# Editing a nanobody against the phosphatase-like domain of a beta-lactamase hydrolase-like protein

The site posed a mixed chemical problem: a binder had to cover exposed hydrophobic side chains while also accommodating arginines, acidic residues and polar loop backbone. The target was a beta-lactamase hydrolase-like protein phosphatase-like domain-containing protein from Pseudomonadota, and the binder was a 112-residue nanobody. All structures and binding effects described here were computed, and none was measured.

Target sequence: MSDFRPLSAQFSVAPQIGIEDVAEAKAQGFALVINNRPDGEEPAAPQGEHISTACAAEGLAYAAIPIGHAGFSHAQIDALDKLLASATGPILAYCRSGTRSTHLWALTRARAGDDVGGIVDAAAKAGYDLSGLRPMLDALSGEK

Starting nanobody: EVQLVESGGGLVQAGGSLRLSCVASGIDPDSYVFAWYRQPPGNERDWVATIAGELPYYADSVKGRFTVSRDNAKNTLYLQMNSLEPEDTATYYCWDDASQIWGQGTLVTVSS

Each round modified the reference, meaning the best design so far. Edited residues always belong to the binder, and their contact partners to the target.

## Round 1

D30W, Y32F, T50H and E54D were combined. Asp30 had formed salt bridges with target Arg96 and Arg100, Tyr32 had hydrogen-bonded to His103, Thr50 had touched Met136, and the Glu54 backbone had paired with that of Phe72. The variant scored far below the reference.

Trp30 lay against Glu41, His69 and Arg100 without salt bridges, and Phe32 lost His103. His50 bonded to the Gly132 backbone, while Asp54 kept the backbone pairing. Lost charge pairing probably contributed, although no edit was isolated.

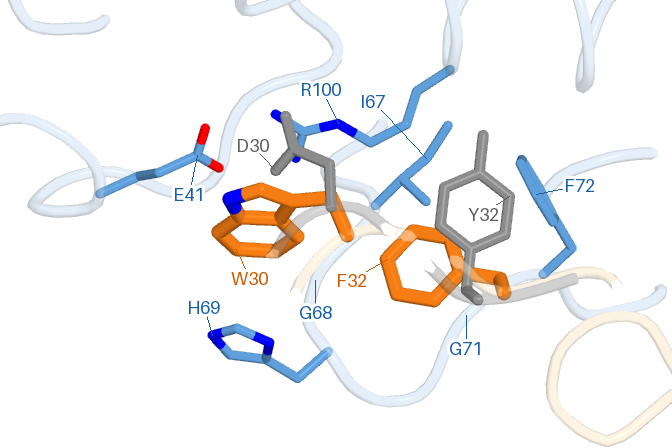
Y32F and D30W near target Glu41, Phe72 and Arg100, with old side chains gray, new ones orange and target residues blue. Each close-up shows one of several predicted models, with close polar atoms joined by dashes; the discussion ignores those that don't recur across predictions.

## Round 2

V33I, A52G and D97F altered Val33, which touched target Leu133, Ala52, which touched Met136, and Asp97, which grazed His103, Gly132 and Leu133. The modelled interaction became much weaker.

Ile33 additionally reached Phe72 and His103, Gly52 made a backbone hydrogen bond with Phe72, and Phe97 rested against His103, Leu130, Gly132 and Leu133. These added contacts did not explain the loss.

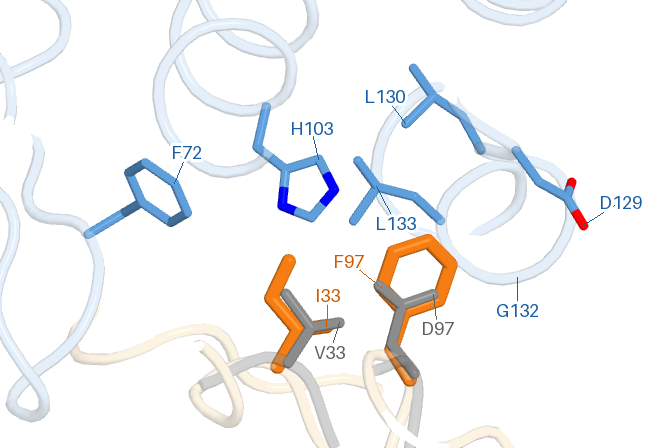
D97F and V33I beside target Phe72, His103 and Leu133.

## Round 3

D30E, E54V and L55H replaced the arginine-bound Asp30, the backbone-paired Glu54, and Leu55, which lay among target Phe72, Ser73, His74 and Met136. The set was computed to be strongly unfavorable.

The binder could not be placed reliably. Polar histidine may have suited the largely hydrophobic surroundings of Leu55 poorly.

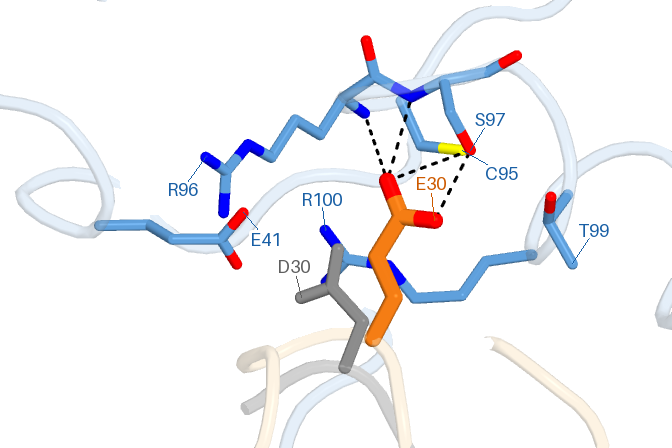
D30E near target Glu41, Arg96 and Arg100.

## Round 4

Y32K, G53D, L55Q and Y57W came together. Tyr32 and Leu55 had both contacted target Phe72, Gly53 had skimmed the same loop, and Tyr57 had covered Met136, Ala139, Leu140 and Glu143. This design came out far behind in the prediction.

No dependable binding geometry emerged, possibly because charged and polar groups had replaced the hydrophobic cover around Phe72.

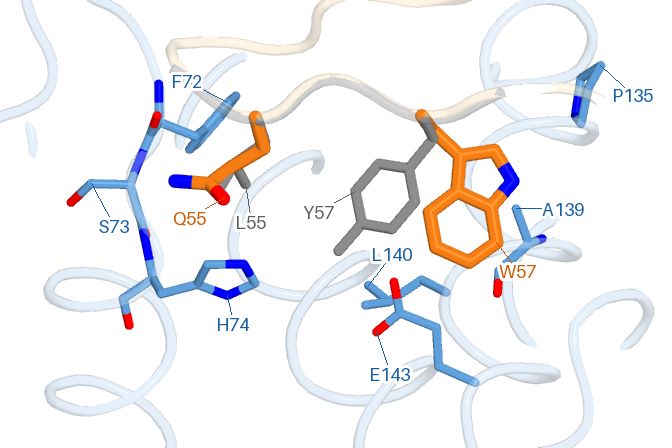
Y57W and L55Q, superimposed on the earlier design's pose, near target Phe72, His74 and Leu140.

## Round 5

D30E, V33Y, L55Q and D97Q changed the binder's partner for target Arg96 and Arg100, its leucine beside Phe72, and two residues near Leu133. The result was greatly inferior by the score.

The complex was too uncertain to assign contacts. Loss of Leu55 was again a suspect, as was the longer acid at position 30.

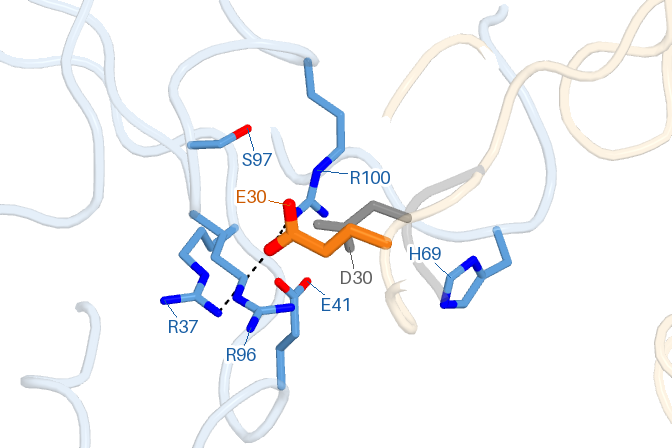
D30E with target Arg37, Glu41, Arg96 and Arg100.

## Round 6

The edits were P29A, Y32N, A52I and Y57D. Pro29 had bonded through its backbone to target His69, Tyr32 had spanned Gly71, Phe72, Arg100 and His103, and Ala52 and Tyr57 had shared Met136. The variant scored below the reference.

Ala29 lost the hydrogen bond, Asn32 retained only Phe72, and Asp57 retained only Met136. Ile52 spread onto Phe72, His103, Leu107 and Leu133, apparently without offsetting those losses.

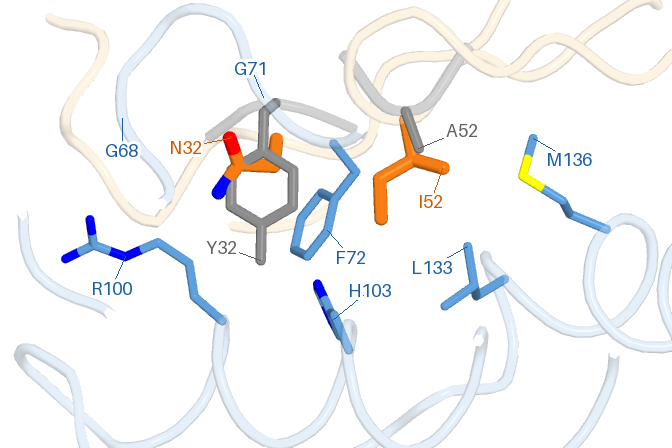
Y32N and A52I around target Phe72, His103 and Met136.

## Round 7

D97F alone replaced the aspartate lying loosely beside target His103, Gly132 and Leu133. The edit was computed to be highly unfavorable.

Phe97 pressed against those same residues. Its ring may have covered polar groups without offering them a hydrogen bond, which could also account for round 2.

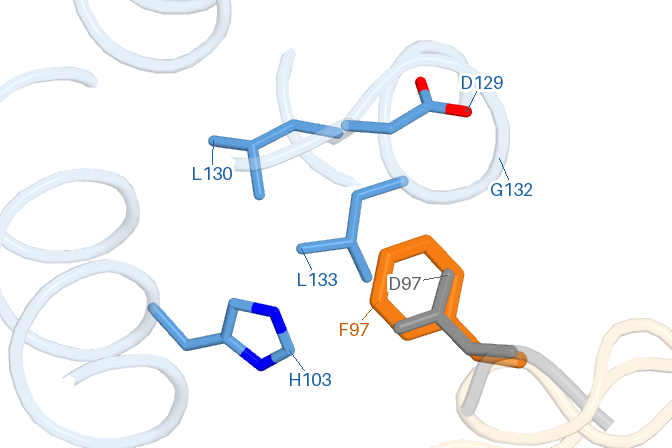
D97F beside target His103, Gly132 and Leu133.

## Round 8

Y32A, V33I, A52G and P56I were applied. Tyr32 had bonded to target His103, Val33 had touched Leu133, and Ala52 had touched Met136, whereas Pro56 had no persistent partner. The design came out ahead in the prediction and became the reference.

Ala32 kept only Phe72, but Ile33 bridged Phe72, His103 and Leu133, and Gly52 paired with the Phe72 backbone. Ile56 made no lasting contact. Binder Asp30 gained a hydrogen bond to Ser97 and no longer sat near the like-charged Glu41. Fuller hydrophobic packing and a better-seated Asp30 plausibly helped, though credit could not be divided.

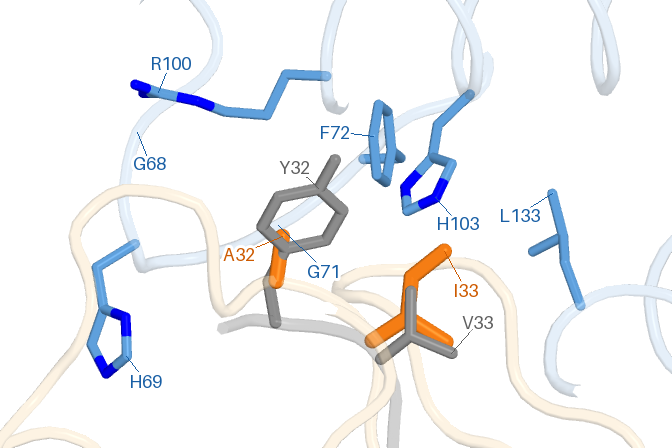
Y32A and V33I near target Phe72, His103 and Leu133.

## Round 9

D30T, S31D, G52N and L55M followed. Asp30 had held both target arginines, Ser31 had no regular partner, Gly52 had bonded to Phe72, and Leu55 had touched Phe72, His74, Leu107 and Met136. The modelled interaction weakened sharply.

Thr30 and Asp31 only brushed the target. Asn52 still bonded to Phe72, and Met55 exchanged Leu107 for Ser73 and Ile77. The missing salt bridges were a likely cause.

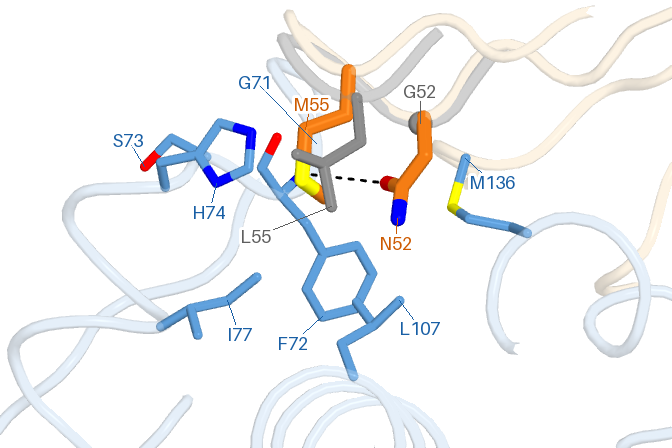
L55M and G52N among target Phe72, Ile77, Leu107 and Met136.

## Round 10

S99A removed a hydroxyl from a CDR3 residue with no sustained target contact. The variant was superior by the score and was carried forward.

Ala99 also lacked a partner, so its contacts did not explain the gain. An effect on loop conformation was possible.

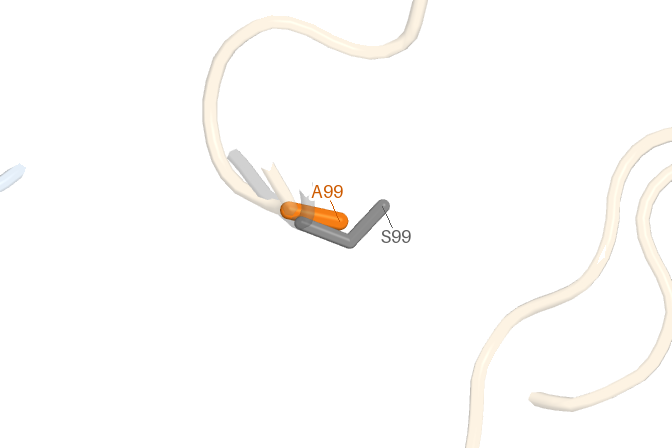
S99A, with no target residue near enough to be drawn.

## Round 11

P29R, L55K and A98H were introduced. Pro29 had contacted target Glu41, Arg96 and Arg100, Leu55 had touched His74, Leu107 and Met136, and Ala98 had grazed Thr99. In the prediction, the variant fell far behind.

Its placement was unresolved. Positive charge beside the target arginines and within the hydrophobic patch could each have been costly.

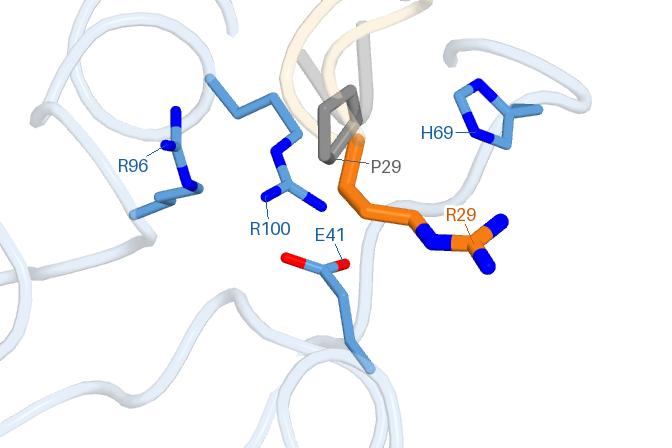
P29R near target Glu41, His69, Arg96 and Arg100.

## Round 12

A32Y and G52A restored starting residues at positions touching target Phe72, and D97Q replaced an aspartate that by then bonded to His103 and the Leu133 backbone. The modelled interaction grew stronger, making this the reference.

Tyr32 covered Gly68, His69, Phe72 and Arg100. Ala52 kept the backbone bond while packing against Phe72 and Met136, and Gln97 bonded to the backbones of Asp129 and Leu133. Together these gains seemingly outweighed losses that included the salt bridge from binder Asp28 to Arg96.

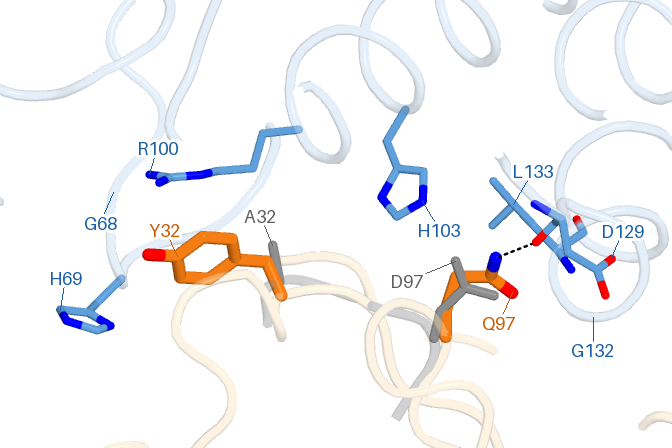
A32Y and D97Q near target His69, Arg100, Asp129 and Leu133.

## Round 13

T50V exchanged a hydroxyl for a methyl group on a residue touching target Met136. It scored far below the reference.

Val50 still touched Met136, but binder Ala52 lost its packing against Phe72, and binder Leu55 lost Ser73. Because valine and threonine are similar in shape, the hydroxyl may have helped position CDR2.

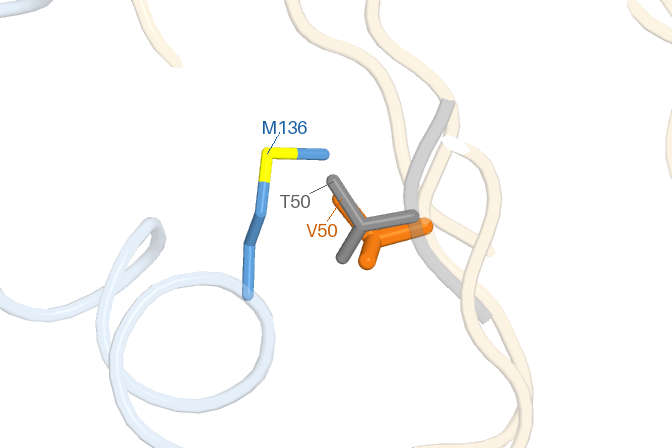
T50V beside target Met136.

## Round 14

I33Y, A52V and L55Q altered three residues surrounding target Phe72, which between them also touched Leu133 and Met136. The combination was computed to be very unfavorable.

No trustworthy arrangement was obtained. Crowding at positions 33 and 52 was possible, and, as in every earlier variant that could not be placed, position 55 had become polar.

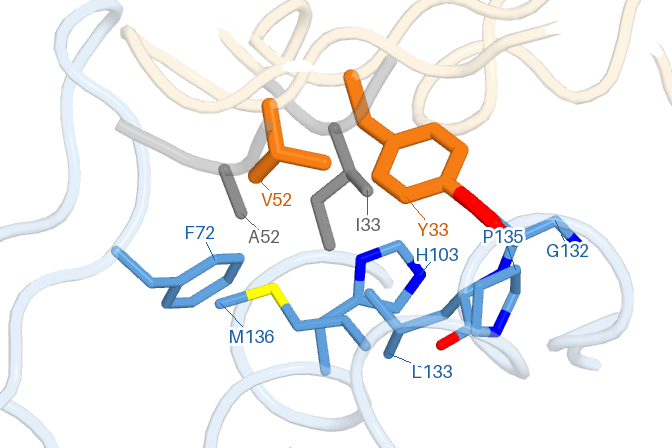
I33Y and A52V near target Phe72, Leu133 and Met136.

## Round 15

G53R added a long, charged side chain where glycine had lightly contacted target Ala70, Gly71 and Phe72. By the score, the variant was far inferior.

Arg53 lay against Ala70 and Gly71, but binder Ala52 lost its backbone bond to Phe72, while binder Tyr32 and Leu55 lost His69 and Leu107, respectively. Glycine probably allowed the loops to fit closely.

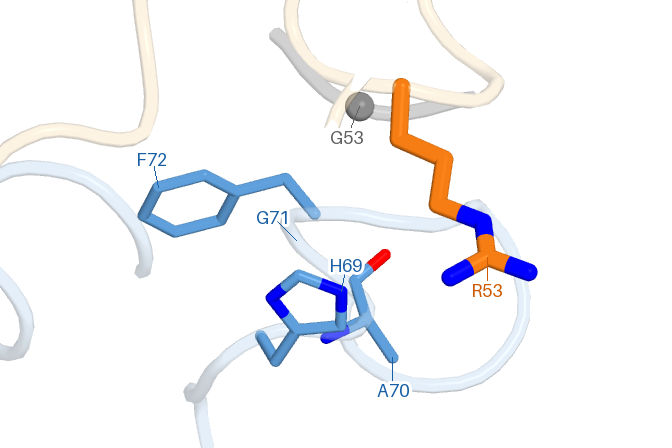
G53R beside target His69, Ala70, Gly71 and Phe72.

## The resulting design and what the target favored

The best design came from round 12 and scored far above the starting nanobody. It carried V33I, P56I, D97Q and S99A.

Final sequence: EVQLVESGGGLVQAGGSLRLSCVASGIDPDSYIFAWYRQPPGNERDWVATIAGELIYYADSVKGRFTVSRDNAKNTLYLQMNSLEPEDTATYYCWDQAAQIWGQGTLVTVSS

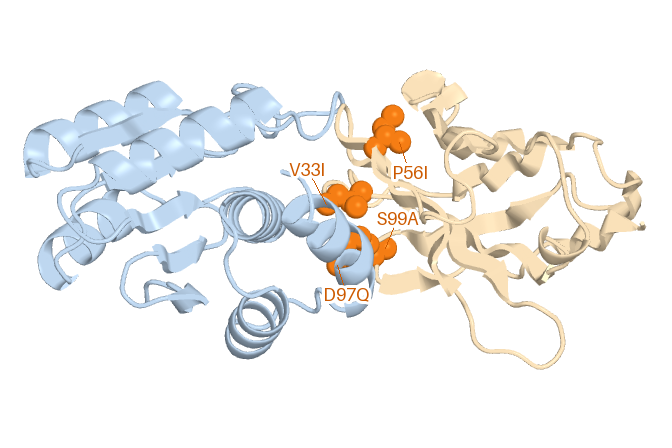
The final complex, with the target pale blue, the binder pale orange and side chains differing from the start as orange spheres.

The predictions favored hydrophobic cover for target Phe72, Leu133 and Met136, supplied by binder Ile33, a small residue at 52, and Leu55, with Tyr32 and Tyr57 on the flanks. Position 32 also tolerated alanine in one combination. Around this core they favored polar partners: binder Asp30 for target Arg96, Arg100 and Ser97, Gln97 for the backbones of Asp129 and Leu133, and the CDR2 backbone for that of Phe72. Away from direct contact, alanine was preferred to serine at binder position 99.

Single edits argued most clearly for keeping binder Thr50 and Gly53 and avoiding phenylalanine at 97. Replacing Asp30 or Leu55 was also consistently disfavored in the predictions, although only tested alongside other edits. Extra bulk was a poor guide to predicted binding, even when it added contacts.